# Tuning a nanobody against a strand surface of peptide deformylase

The nanobody in this run covers a patch of β-strands on peptide deformylase from Actinomarinicola tropica, where valine and leucine side chains lie among charged and polar ones. Every structure and binding outcome here comes from computation, and nothing has been measured.

Target sequence: MLPAPVLSTRAEEVTAFGAESRALADDLLDTMRASAHSVGIAAPQIGVGLRAFALDVTGHKKADSCHGEVVLFNPEVVLATGRDVGREGCMSVPDLTGDVARRTHVVVRGLDPDGVERVLECNAFEARAVQHEIDHLDGHLFLDRVVAADRVFPRRVYR

Starting nanobody: EVQLVESGGGLVQAGDSLRLSCTASGRLSRLDIIAWFRQAPGKEREFVSVIAPGFSLTDYADSVRGRFSISADSAKNTVYLQMNSLKPEDTAVYYCAVPKGPNGDRYERESFYGHWGQGTQVTVSS

Numbering runs sequentially along each chain, without an antibody numbering scheme. At the start, the binder's Leu31 and Ile33 (CDR1) and Ala52, Phe55 and Leu57 (CDR2) lie against the target around Val78, Leu79, Val107 and Val119. In CDR3, binder Gly104 makes backbone hydrogen bonds with target Val77 and Val78. Each candidate is built on the current lead and compared with it.

## I33V

Binder Ile33 in CDR1 rests against target Leu79. Shortening it to valine has a positive predicted effect, and this candidate becomes the current lead. Val33 touches both Val78 and Leu79, while binder Gly104 gains a backbone hydrogen bond with target Ala80. Losing a methyl group may let the loops settle closer to the strand.

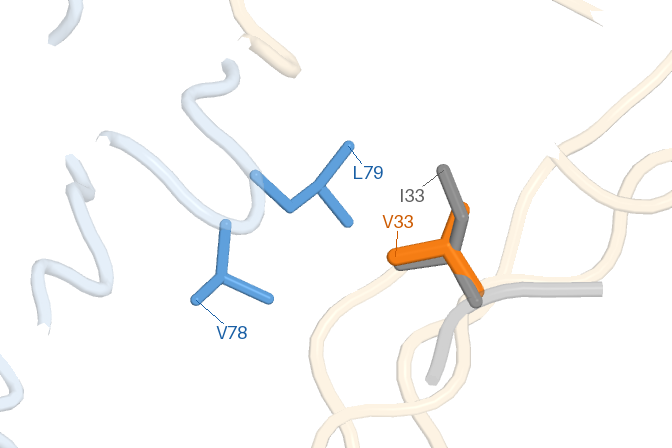
I33V beside target Val78 and Leu79, with the old side chain in gray, the new one in orange and target residues in blue. Here and below, any dashes link polar atoms that lie close in one sampled model; only those that persist from model to model count as bonds in the text.

## A52Y

Ala52 in the binder's CDR2 also touches target Leu79. Tyrosine here is predicted to destabilize the complex severely, so alanine stays. The model cannot place this candidate reliably, probably because a phenol ring does not fit where a methyl group already meets the target.

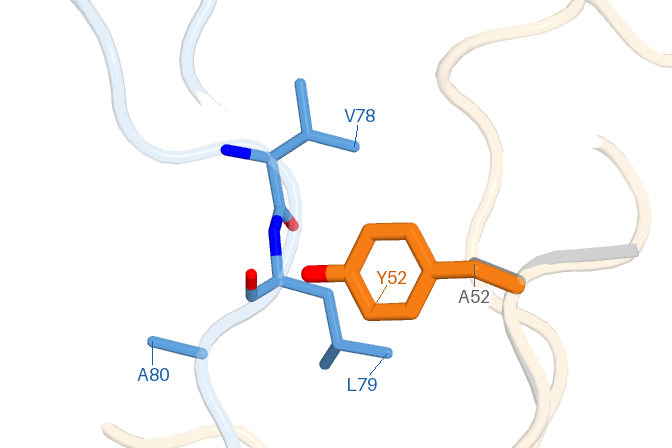
A52Y overlaid on the earlier design's pose, with target Val78, Leu79 and Ala80.

## F55N + L57F + Y107F

Binder Phe55 covers target Val107, Val119 and Glu121, and binder Leu57 meets Leu79, Thr81 and His105. The binder's Tyr107 in CDR3 lies against target Leu79, Thr81 and Arg103, hydrogen bonding to the arginine.

The predicted effect is strongly negative, and the set is dropped. No trustworthy binding mode emerges. Removing a hydrophobic ring at 55, adding bulk at 57 and deleting a hydroxyl at 107 could each contribute.

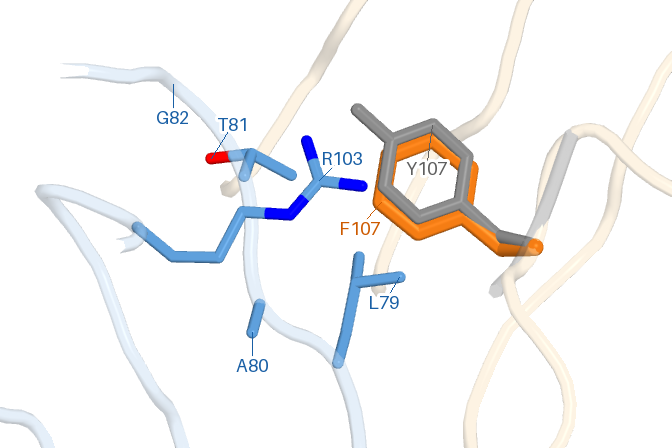
Y107F overlaid on the earlier design's pose, near target Leu79, Thr81 and Arg103.

## N103V

The binder's Asn103 in CDR3 forms a main-chain hydrogen bond with target Val77. Valine is predicted to stabilize the complex and is carried forward.

Val103 bonds to the backbone of target Val78 instead, and binder Gly104 picks up a bond to Val78 too. Binder Asp105 trades a backbone hydrogen bond to target Arg103 for a packing contact with it. Valine favors an extended backbone more than asparagine does, which may help CDR3 pair with the strand.

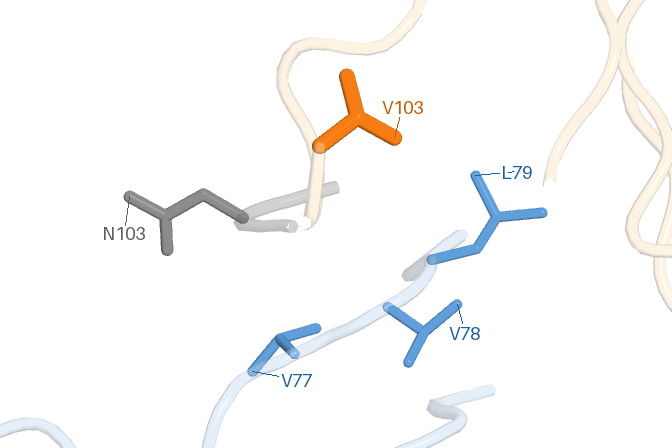
N103V alongside target Val77, Val78 and Leu79.

## V50I + G104R

Binder Val50 in CDR2 contacts target Leu79, while Gly104 bonds to the backbone of Val77, Val78 and Ala80. This pair has a negative predicted effect and is not kept.

Ile50 only grazes Leu79. Arg104 retains the bonds to Val78 and Ala80 but merely leans on Val77, and binder Val103 loses its bond to Val78. A side chain at 104 may distort the pairing, although V50I could share the blame.

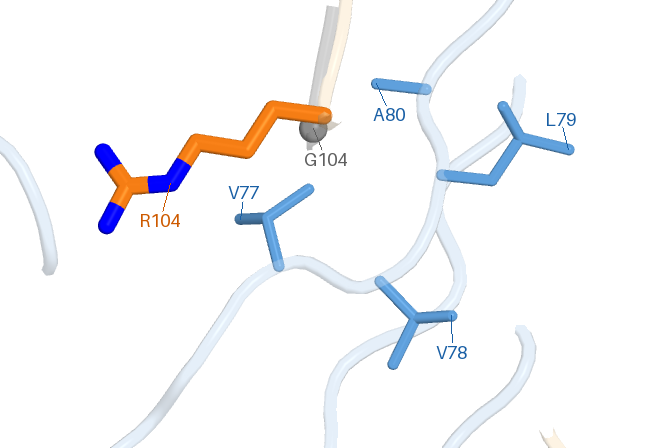
G104R with target Val77, Val78, Leu79 and Ala80.

## S56T + P99S

Neither binder Ser56 in CDR2 nor Pro99 in CDR3 touches the target consistently. Together the substitutions are predicted to stabilize the complex, and both enter the current lead.

Thr56 makes a backbone hydrogen bond to target Glu121, and binder Leu57 gains contacts with Val106, Val107 and Glu121. Ser99 stays off the interface. The new contacts suggest a better-seated CDR2, but an indirect contribution from removing the proline cannot be excluded.

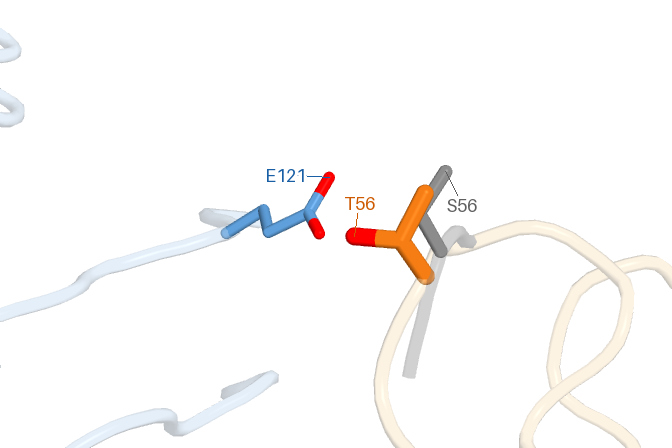
S56T next to target Glu121.

## I34V

Binder Ile34 in CDR1 has no regular partner on the target. With valine, the predicted effect is neutral, and the current lead stands. Val34 makes no lasting contact either, so the missing methyl group seems to matter little.

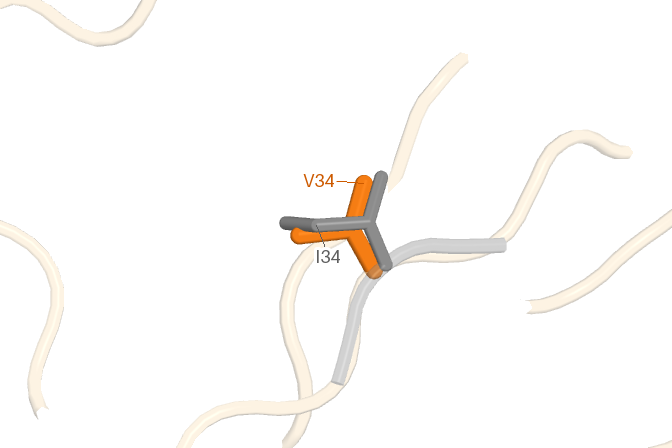
I34V, with no target residue near enough to draw.

## D59S + P102H + G104T

Binder Asp59 in CDR2 touches target Thr81, Pro102 in CDR3 touches Glu76, and Gly104 pairs with the strand. The combination is predicted to destabilize the complex greatly and is discarded. Its docking is too uncertain to read contacts from. Replacing both proline and glycine could reshape the loop that pairs with the target, though the three substitutions cannot be separated.

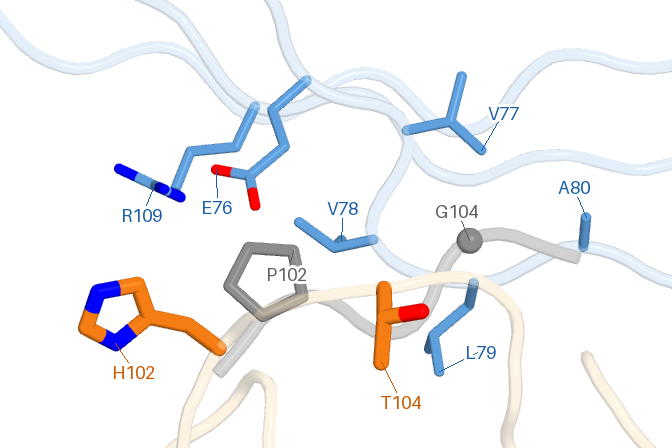
G104T and P102H near target Glu76, Val77, Val78, Ala80 and Arg109.

## T58K

Thr58 in the binder's CDR2 only brushes target Thr81. Lysine leaves predicted stability about the same and is not adopted. Lys58 is just as marginal a contact, although binder Thr56 now also rests against target Glu121. The side chain at 58 probably faces solvent.

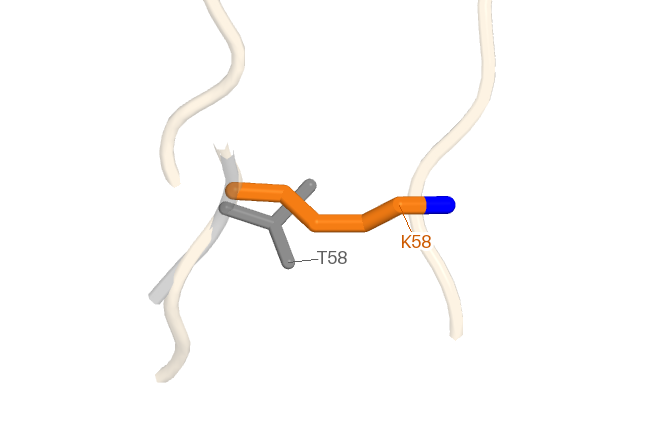
T58K, with no target residue in drawing range.

## L31M + L57H

Binder Leu31 touches target Arg109 and Val119, while Leu57 spans Leu79, His105, Val106, Val107 and Glu121. Here the predicted effect is negative, so both leucines stay.

Met31 exchanges Val119 for Val78, and His57 keeps only the target's His105 and Val107. A flat, polar ring may suit this site less well than an aliphatic group, but the methionine could also be costly.

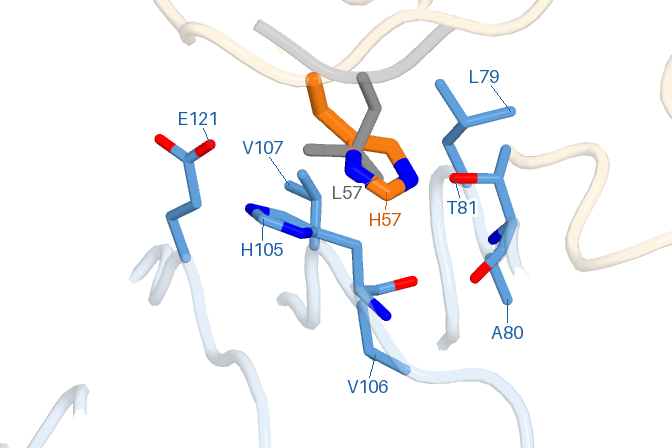
L57H among target Leu79, His105, Val106, Val107 and Glu121.

## F55V + V103T

Binder Phe55 lies across target Val107, Val119 and Glu121, and binder Val103 bonds to the backbone of Val78. The pair is predicted to destabilize the complex and is set aside.

Val55 reaches only Glu121. Thr103 keeps the backbone bond and adds a side-chain hydrogen bond to Val78's main chain. Binder Arg30 gains a salt bridge with target Glu117, and Ala52 touches Leu79. However, binder Leu31 leaves Val119, Val33 leaves Leu79, and Thr56 loses its bond to Glu121. The polar gains apparently cannot offset these losses, which plausibly begin with the missing ring.

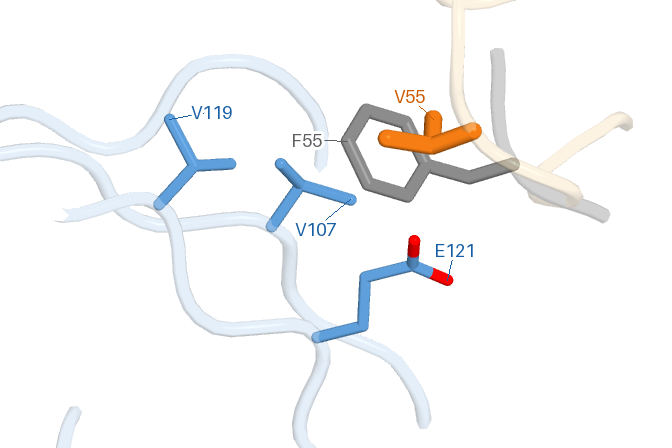
F55V with target Val107, Val119 and Glu121.

## F55K + G104I

This candidate alters the binder's Phe55, which covers target Val107 and Val119, and Gly104, which pairs with Val77, Val78 and Ala80. The predicted effect is sharply negative, and neither substitution is retained. No dependable complex is modelled. Lysine might have paired with target Glu121, but it offers the valines poor cover, and isoleucine may crowd the strand.

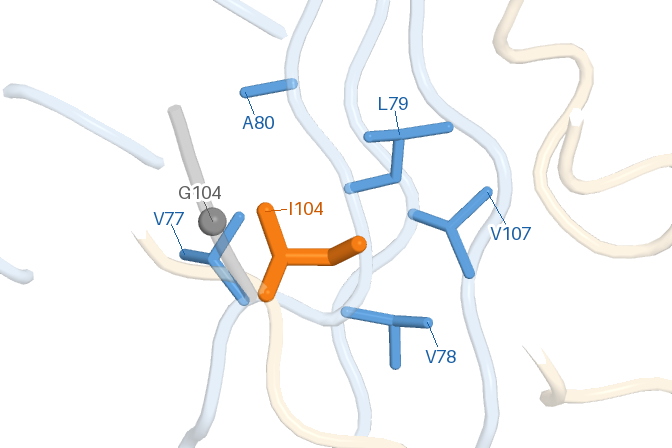
G104I overlaid on the earlier design's pose, near target Val77, Val78, Leu79 and Ala80.

## E108I

Binder Glu108 in CDR3 makes no persistent target contact. Isoleucine is predicted neither to stabilize nor to destabilize the complex appreciably, so glutamate remains. Ile108 also finds no partner, which probably explains why the added hydrophobicity brings nothing.

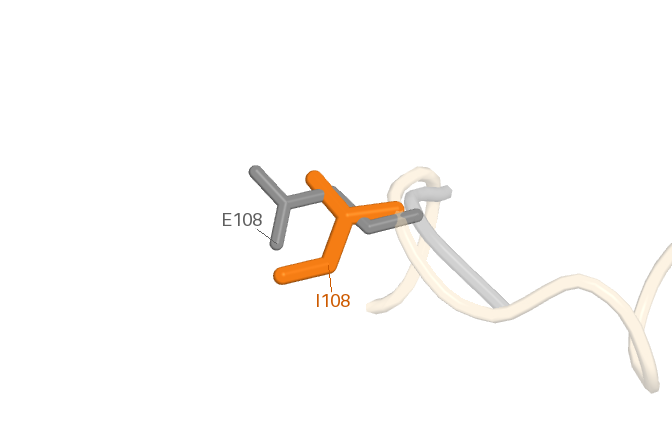
E108I, with no target residue close enough to show.

## L57W

Binder Leu57 sits among target Leu79, His105, Val106, Val107 and Glu121. Tryptophan alone has a large negative predicted effect and is rejected.

Trp57 contacts only the target's His105 and Val107. Binder Val50 also loses Leu79, and Thr56 loses its backbone bond to Glu121. The indole likely props CDR2 away from the surface, consistent with the earlier candidates carrying rings here.

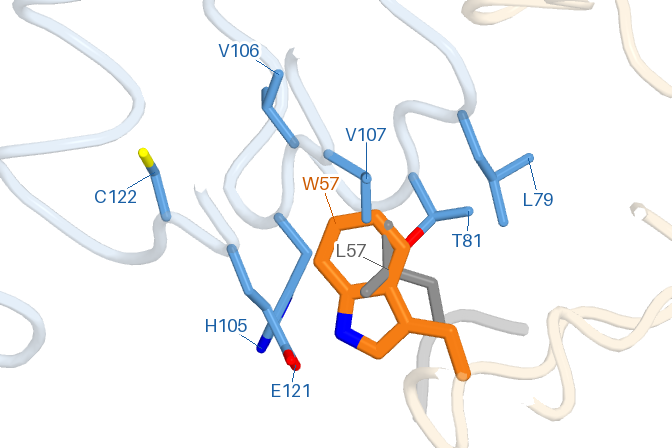
L57W among target Leu79, Thr81, His105, Val107 and Glu121.

## V103I

The binder's Val103 engages target Val78 through its main chain. For isoleucine the predicted effect is negligible, and valine is kept. Ile103 makes the same bond, as expected if backbone shape matters more here than side-chain length.

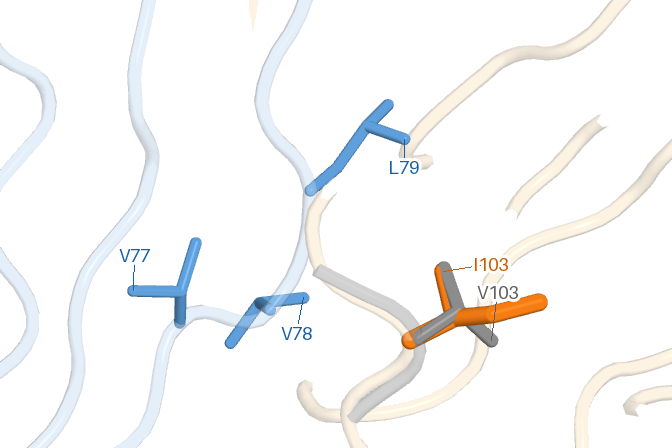
V103I beside target Val77, Val78 and Leu79.

## V33D + I51D + P102Y

Binder Val33 contacts target Val78 and Leu79, Ile51 in CDR2 skims Leu79, and Pro102 meets Glu76. These substitutions are predicted to destabilize the complex heavily, leaving the current lead unchanged. The model finds no convincing placement. Carboxylates beside a hydrophobic patch are a likely cost, and losing the proline may add to it.

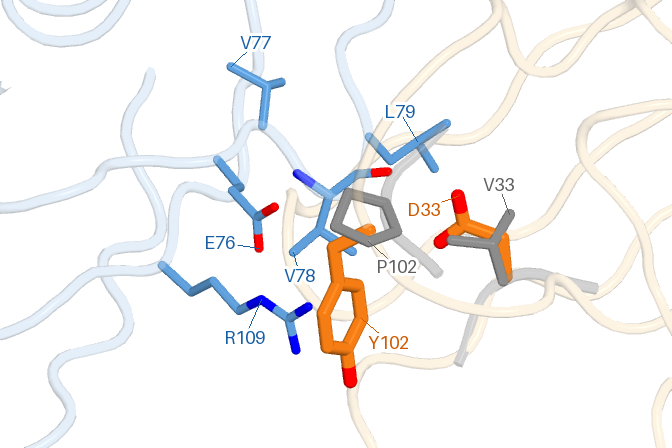
P102Y and V33D overlaid on the earlier design's pose, with target Glu76, Val78, Leu79 and Arg109.

## I34V + P53V + L57V

Binder Ile34 and the CDR2 residue Pro53 lack stable target contacts, whereas Leu57 touches target Leu79, His105, Val106, Val107 and Glu121. The predicted effect is positive, and all three substitutions are carried forward.

Val34 and Val53 remain off the interface. Val57 gives up Val106, adds Thr81 and forms a backbone hydrogen bond to Glu121. Binder Ala52 touches Leu79, and Thr58 makes a backbone hydrogen bond to Thr81. A smaller residue at 57 may let CDR2 lie closer, though replacing Pro53 could also relax the loop. I34V was neutral alone.

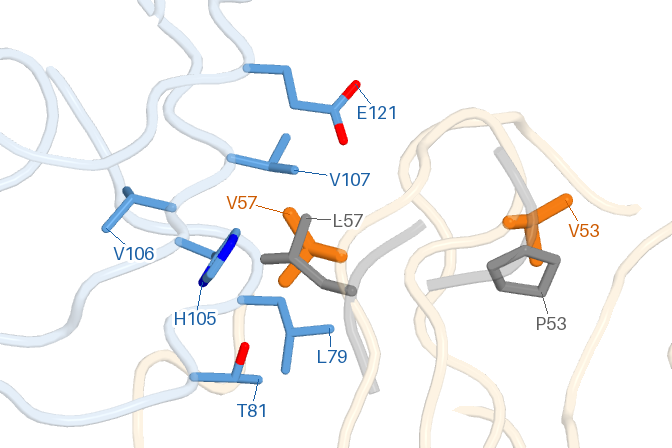
L57V and P53V with target Leu79, Thr81, His105, Val107 and Glu121.

## The resulting design

That candidate is the best overall, carrying I33V + I34V + P53V + S56T + L57V + P99S + N103V. It is predicted to form a much more stable complex than the starting nanobody, and its interface is modelled with confidence.

Final sequence: EVQLVESGGGLVQAGDSLRLSCTASGRLSRLDVVAWFRQAPGKEREFVSVIAVGFTVTDYADSVRGRFSISADSAKNTVYLQMNSLKPEDTAVYYCAVSKGPVGDRYERESFYGHWGQGTQVTVSS

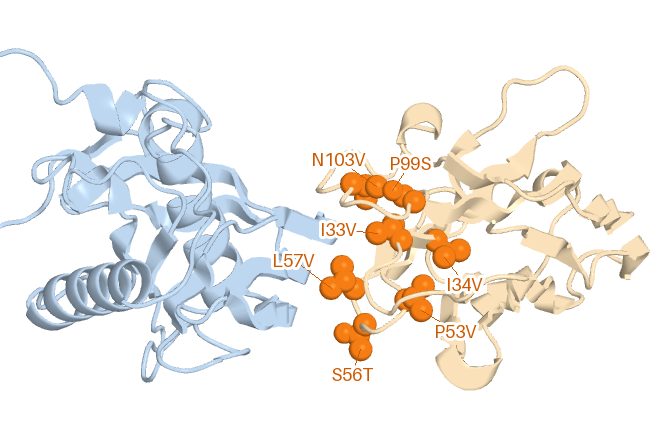
The final complex, with the target in pale blue, the binder in pale orange and side chains that differ from the start as orange spheres.

## What this target wants from a binder

The predictions favor compact hydrophobic side chains around target Leu79, supplied by binder Val33, Val50, Ala52 and Val57. Larger residues at 52 and 57 fare badly even as single substitutions. Over target Val107 and Val119 they favor keeping Phe55, although its replacements only appear in combinations.

They also favor backbone pairing with target Val77, Val78 and Ala80, using valine or isoleucine at binder position 103 and glycine at 104, preceded by Pro102. The support for the glycine and proline likewise comes from combined substitutions. Hydrogen bonds complete the modelled interface, from binder Thr56 and Val57 to target Glu121, Thr58 to Thr81, and Tyr107 to Arg103.

On these predictions, avoid rings at binder positions 52 and 57, and be wary of side chains at 104 or negative charge beside target Leu79. The substitutions tried alone at binder positions 34, 58 and 108 make little predicted difference.